# Designing a nanobody against archaeal ferrous iron transport protein A

Target sequence: MNSRYERLSNAPENLELKIVRINSRNPIVRRKLMDLGLLPGTKVKIVRRAPLGDPIEISVKGYQLSLRICEAEHVIVAENGKVKQHDSTSFPKRR

Starting nanobody, numbered sequentially along the chain: QVQLVESGGGLVQAGGSLRLSCAASGRTSSISSVGWFRQAPGKEREFVAAIHLNVSYTYYADSVKGRFTISRDNAKNTVYLQMNSLKPEDTAVYYCAALADSSTYSRGYGVDYWGQGTQVTVSS

Computed backbone of the complex, before any changes:
């Protein structure tokens, strides 16, 4: 049940992850995430979530930063160091 | 100014189910997330589940994953907590909680608005 790409917003806490891509149509959000160093191949871990789950605090490249869920949902991740099937499309279905 | 009103609490046998509702009124367009906390006698209030109103995001405490489901209706004014496979340790007062888009996270538990609570009692 953990062989798929998922959004960073929905990932388990304290699990080492690797960023696969940034999936956003909003150029402001995409630029912010890229400027923070959240690029494909970067290792990331959720350190904690605020009490209602938003924002989340992540650890990346030796530092911690806070992301709102509306930002984190655009970061696609996979478990770091494990072989994963990548059969899903790169874009989550919108509602 | 947002008001939250819970309903659906009650007494149920272990293994049973309950569905809690949280109706929101007032300036609800400024709310980004709604969720549930619970507080058992002698314990601190603890997080249960949350749903974001504008993106596909739900979040559950480990103790309720697979048993509880949070959802909302299309009107965005009511959030539900479906509680299945209930256990005596789920006995608590359940509080609806809401987070504003502009929250400073400076209020208790980082929550901007609280309901008054609804009692859930699970008997063996």

All structures here are predicted, and the binding outcomes are computed from their interfaces rather than measured.

## Y57E

What happens when glutamate replaces the binder's Tyr57 in CDR2? The mutation is predicted to destabilize the complex and is dropped. Tyrosine rests against the target's Ser9, Gly53 and Ile69 and hydrogen-bonds to Arg49 and the Gly53 backbone. Glutamate could in principle pair with arginine, but no reliable pose emerges, suggesting that the ring matters.

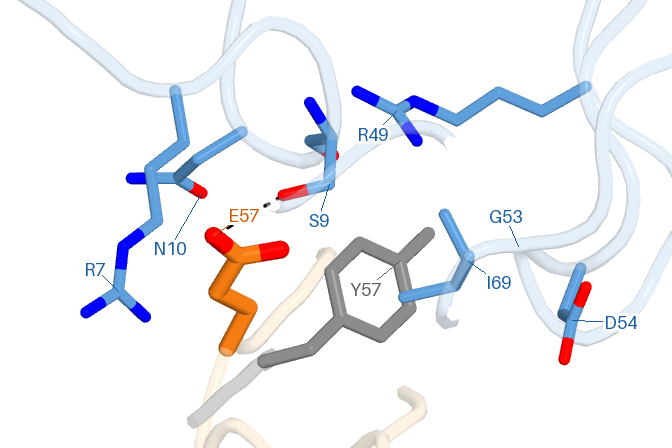
Y57E is shown with the old side chain in gray, the new one in orange, and target residues including Ser9, Arg49 and Ile69 in blue. Only one of the repeated predictions is pictured each time, with dashes for its possible hydrogen bonds; the text goes by what most predictions agree on, which may be fewer bonds.

## H52Y/D101Q/Y109V

How do mutations spanning CDR2 and CDR3 fare together? They are predicted to destabilize the complex greatly, so the starting design stays. There, binder His52 touches target Ile69, Tyr109 touches target Pro51, and the Asp101 backbone hydrogen-bonds to target Arg68. The candidate cannot be placed confidently, and no single mutation can be blamed.

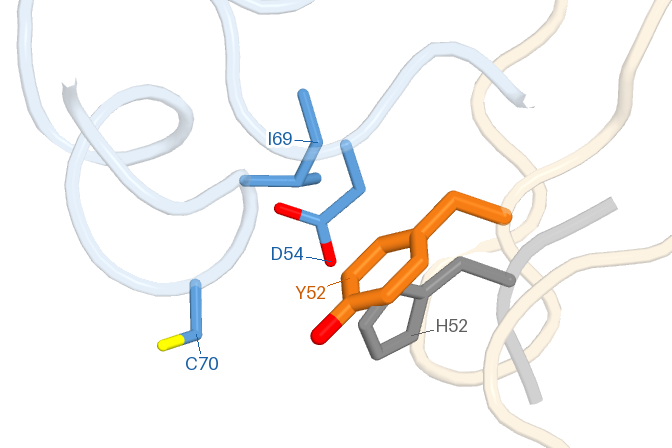
H52Y is shown with target Asp54, Ile69 and Cys70.

## S33T

What does an extra methyl group do at the binder's Ser33 in CDR1? It is predicted to stabilize the complex, making this the best design so far. Serine only grazes target Asp54, whereas threonine presses against it and forms a hydrogen bond. The methyl probably adds surface while helping to orient the hydroxyl.

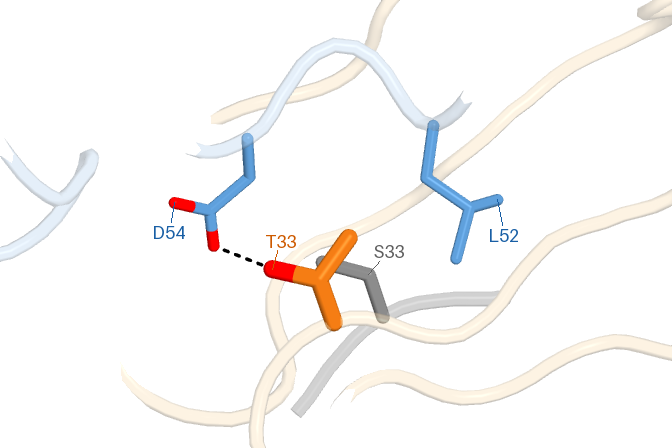
S33T is shown with target Leu52 and Asp54.

## Y57M

With Thr33 in place, how does methionine compare with the binder's Tyr57? Strong destabilization is predicted, and tyrosine stays. Methionine touches target Ser9 and Asn10 but gives up Gly53, Ile69 and tyrosine's hydrogen bonds. Binder Thr33 also loses its packing against target Asp54. A flexible chain seems a poor substitute for a flat ring.

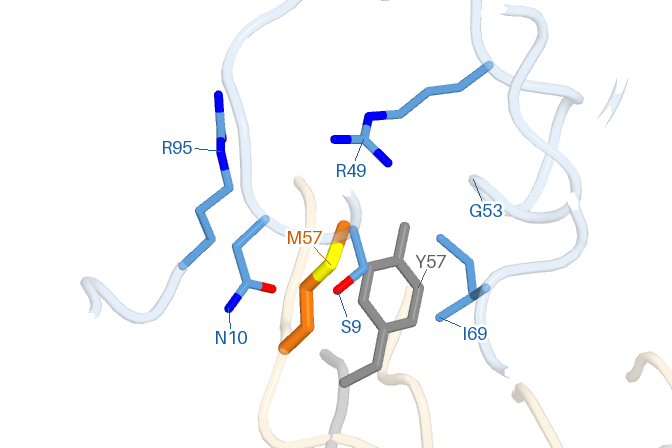
Y57M is shown with target Ser9, Asn10, Gly53 and Ile69.

## Y57W

What about tryptophan at the same position? This mutation is predicted to stabilize the complex and is carried forward with S33T. Trp57 keeps the packing against target Ser9, Gly53 and Ile69, and trades tyrosine's hydrogen bonds for one to the Ser9 backbone. Its broader ring may cover this patch better while still supplying a hydrogen-bond donor.

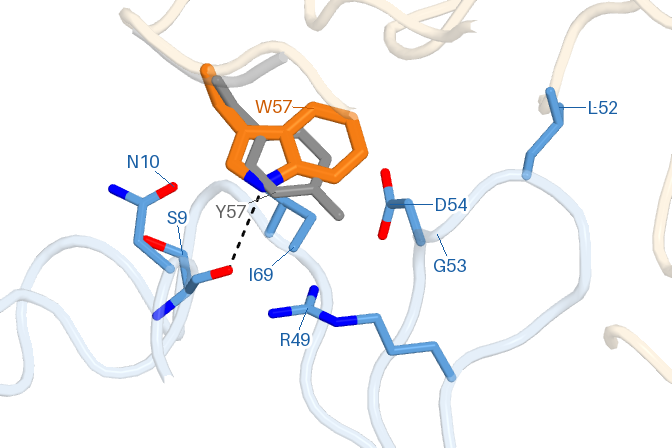
Y57W is shown with target Ser9, Arg49, Gly53 and Ile69.

## S32D

What follows when the binder's Ser32 in CDR1 becomes aspartate? The candidate is predicted to destabilize the complex severely and is set aside. In the best design so far, Ser32 hydrogen-bonds to target Arg68. Aspartate finds no lasting partner, despite having the opposite charge to arginine. The binder also shifts, and its Asp101 backbone loses the bond to Arg68.

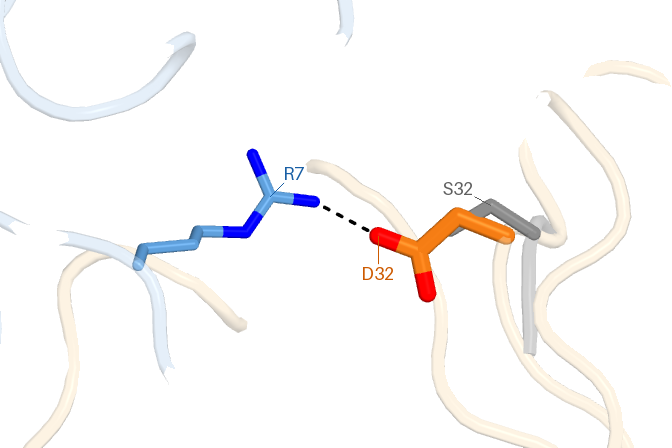
S32D is shown with target Arg7, with the old binder laid onto the new pose.

## S32E

How does the longer glutamate fare there? It too is predicted to destabilize the complex greatly, so Ser32 remains. No dependable pose shows what becomes of the bond to target Arg68. Together, the two acids suggest that a small, neutral hydroxyl suits this site better than a negative charge.

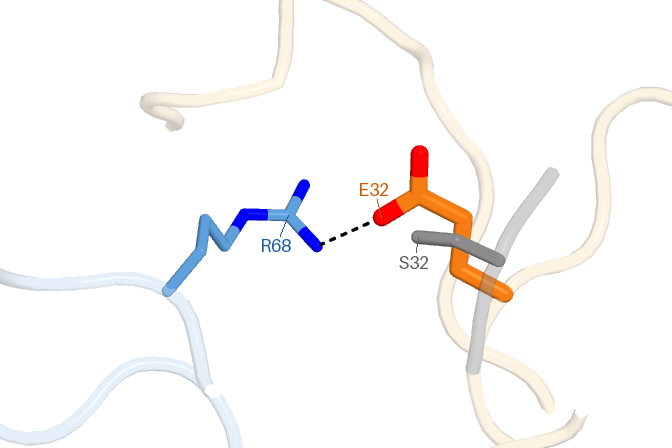
S32E is shown with target Arg68.

## N54S/D101W/Y109F

What comes of pairing a CDR2 serine with two aromatic mutations in CDR3? The combination is predicted to stabilize the complex, and all three are kept. Binder Trp101 preserves the backbone bond to target Arg68 and adds packing against Cys70. Where binder Tyr109 only brushes target Pro51, Phe109 lies against the target's Arg48, Ala50, Pro55 and Glu57, perhaps settling more easily without a hydroxyl.

Binder position 54 has no stable contact before or after. The aromatics therefore look the likelier contributors, although no mutation is isolated.

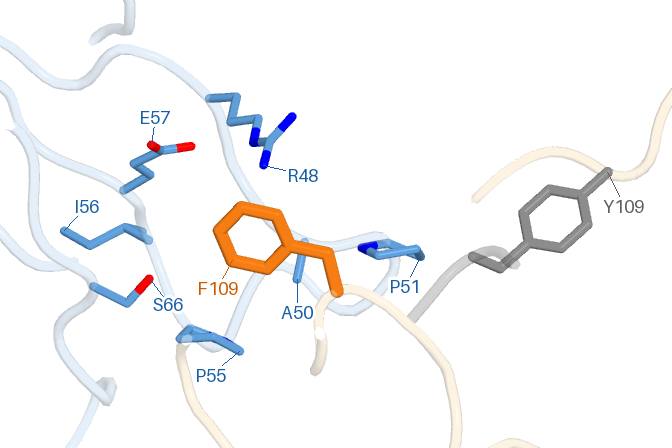
Y109F is shown with target Arg48, Ala50, Pro55 and Glu57, with the old binder laid onto the new pose.

## W57F/L99N/F109Y

What if the binder takes a smaller ring at 57, asparagine at 99 and tyrosine again at 109? Destabilization is predicted, and the candidate is dropped. Phe57 retains its packing but lacks the bond to target Ser9. Asn99 touches target Leu52 instead of Asp54 and Arg68, and Tyr109 merely skims target Pro51.

Binder Thr33 gains contact with target Leu52, but hydrogen bonds from binder Ser32, Thr33 and Ala100 disappear. That eroded network around target Asp54 and Arg68 may contribute.

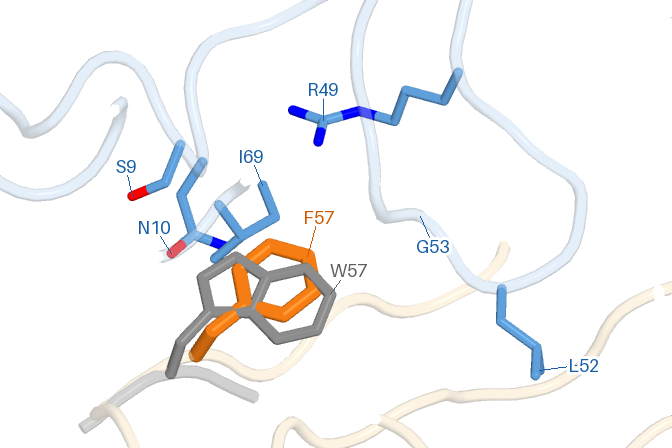
W57F is shown with target Ser9, Asn10, Gly53 and Ile69.

## S32A/G35S/A100L

How does the complex respond to these CDR1 and CDR3 mutations? They are predicted to destabilize it sharply, and none is kept. Alanine removes the hydroxyl that binder Ser32 offers target Arg68. The others add bulk at binder Gly35, beside target Leu52, and Ala100, whose backbone bonds to Arg68. Crowding is plausible, but the pose is too uncertain to confirm it.

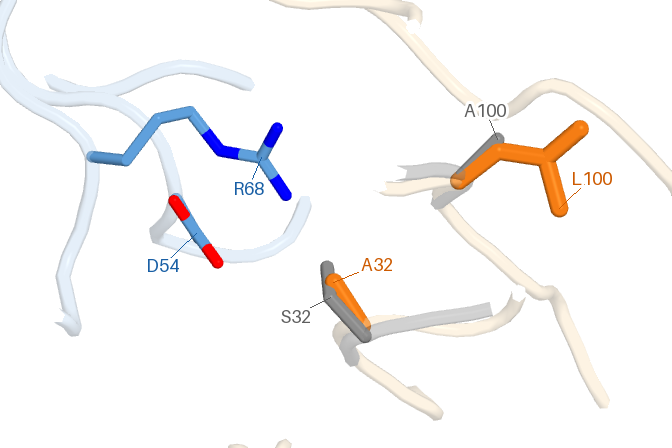
S32A/A100L is shown with target Asp54 and Arg68, with the candidate laid onto the earlier pose.

## V55F

What does phenylalanine do in place of the binder's Val55 in CDR2? A large destabilization is predicted, so valine stays. Valine sits against Cys70 in a target helix. The candidate has no trustworthy pose, possibly because a rigid ring needs more room than the helix leaves.

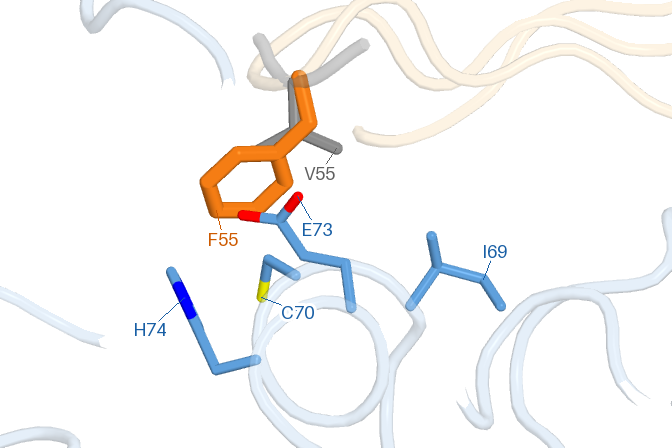
V55F is shown with target Ile69, Cys70 and Glu73, with the candidate laid onto the earlier pose.

## G108D

What is the effect of aspartate at the binder's Gly108 in CDR3? Predicted stability is essentially unchanged, and glycine is retained. Neither residue holds a contact with the target. Elsewhere, binder Phe109 gains target Pro51 while binder Ala97 loses target Leu52, changes that may offset each other.

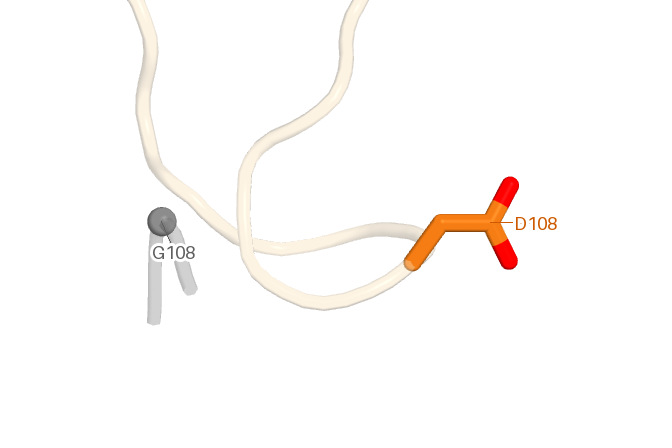
G108D is shown with the old binder laid onto the new pose and no target residue near enough to draw.

## T58Q/A97S/L99V

How do glutamine, serine and valine fare at these binder positions? Together they are predicted to destabilize the complex and are discarded. Gln58 keeps the backbone bond to target Asn10. Ser97 scarcely reaches target Leu52, which alanine packs against, and Val99 exchanges target Asp54 and Arg68 for Leu52.

Binder Phe109 gains target Arg49, but binder Ser32, Val55 and Tyr59 lose their contacts with target Arg68, Cys70 and Gly53, respectively. Altered packing in CDR3 may thus unsettle the other loops.

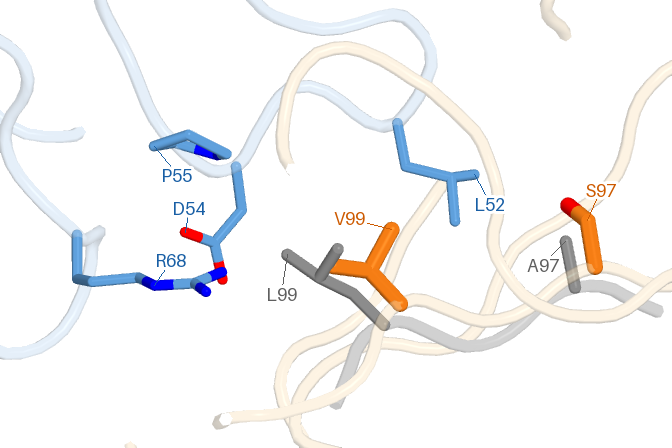
A97S/L99V is shown with target Leu52, Asp54 and Arg68.

## S56P

What happens when proline replaces the binder's Ser56 in CDR2? The complex is predicted to be about as stable as before, and serine stays. Serine has no persistent target contact, and proline only brushes target Glu73, so this position seems peripheral.

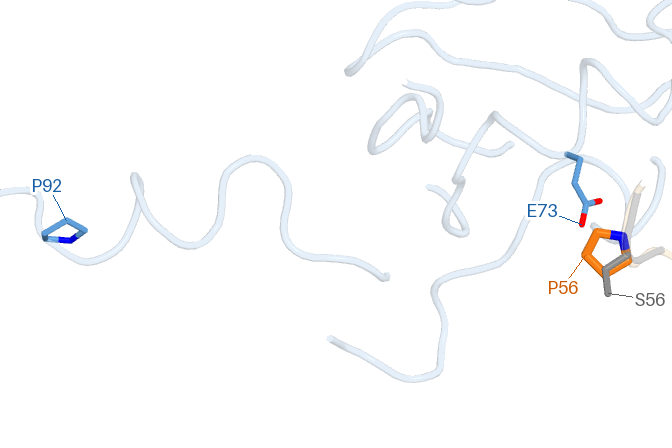
S56P is shown with target Glu73 and Pro92.

## S32K/S56T/W101M

What results from one mutation in each CDR? The candidate is predicted to destabilize the complex and is not adopted. Binder Lys32 makes only glancing contact with target Arg68, losing serine's hydrogen bond and bringing like charges close. Thr56 hardly reaches target Glu73. Met101 keeps the backbone bond to target Arg68 but loses Cys70. Either loss could matter.

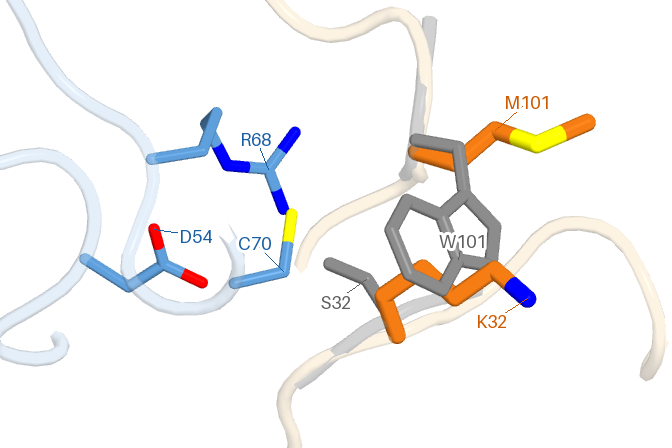
S32K/W101M is shown with target Asp54, Arg68 and Cys70.

## A97I/L99F/F109L

What if three hydrophobic CDR3 residues change size? Severe destabilization is predicted, leaving the best design so far unchanged. In that design, binder Ala97 meets target Leu52, Leu99 meets target Asp54 and Arg68, and Phe109 covers the patch around target Pro55. The candidate gives no reliable pose to inspect, but since all three stay hydrophobic, shape is the likely problem.

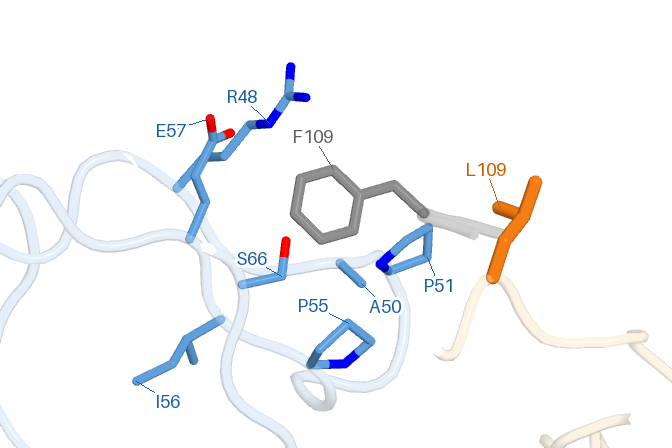
F109L is shown with target Arg48, Ala50, Pro55 and Glu57, with the candidate laid onto the earlier pose.

## S33T/N54S/Y57W/D101W/Y109F

The best design overall carries these five mutations. Its interface is modelled with confidence, and its complex is predicted to be far more stable than the starting one.

Final sequence: QVQLVESGGGLVQAGGSLRLSCAASGRTSSISTVGWFRQAPGKEREFVAAIHLSVSWTYYADSVKGRFTISRDNAKNTVYLQMNSLKPEDTAVYYCAALAWSSTYSRGFGVDYWGQGTQVTVSS

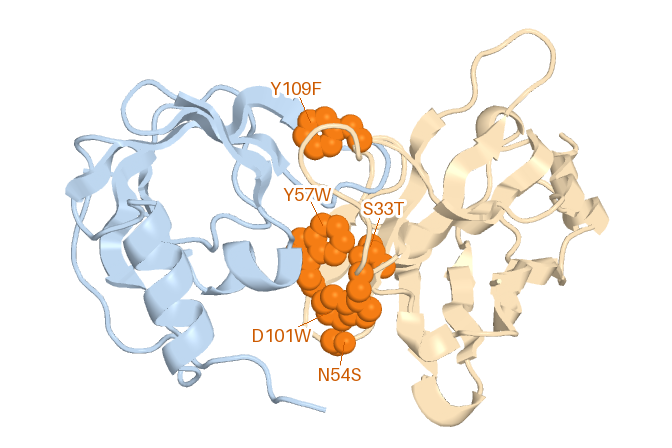
The whole final complex is shown with the target in pale blue, the binder in pale orange, and side chains that differ from the start as orange spheres.

The predictions favor a binder that surrounds target Leu52 with hydrophobic side chains, here Phe37, Phe47, Ala50, Ala97 and Val111. Target Asp54 and Arg68 suit the small hydroxyl groups of binder Thr33 and Ser32, supported by Leu99 packing and backbone bonds from positions 100 and 101.

Binder position 57 does best with a large aromatic that can donate a hydrogen bond, especially tryptophan, and position 55 with compact valine. Trp101 against target Cys70 and Phe109 against the patch around target Pro55 are favored too, though only tested in combinations.

The predictions argue against acids at binder position 32, glutamate or methionine at 57, phenylalanine at 55 and, less certainly, replacing Ala97 or Leu99. Proline at 56 and aspartate at 108 are tolerated but offer no predicted gain.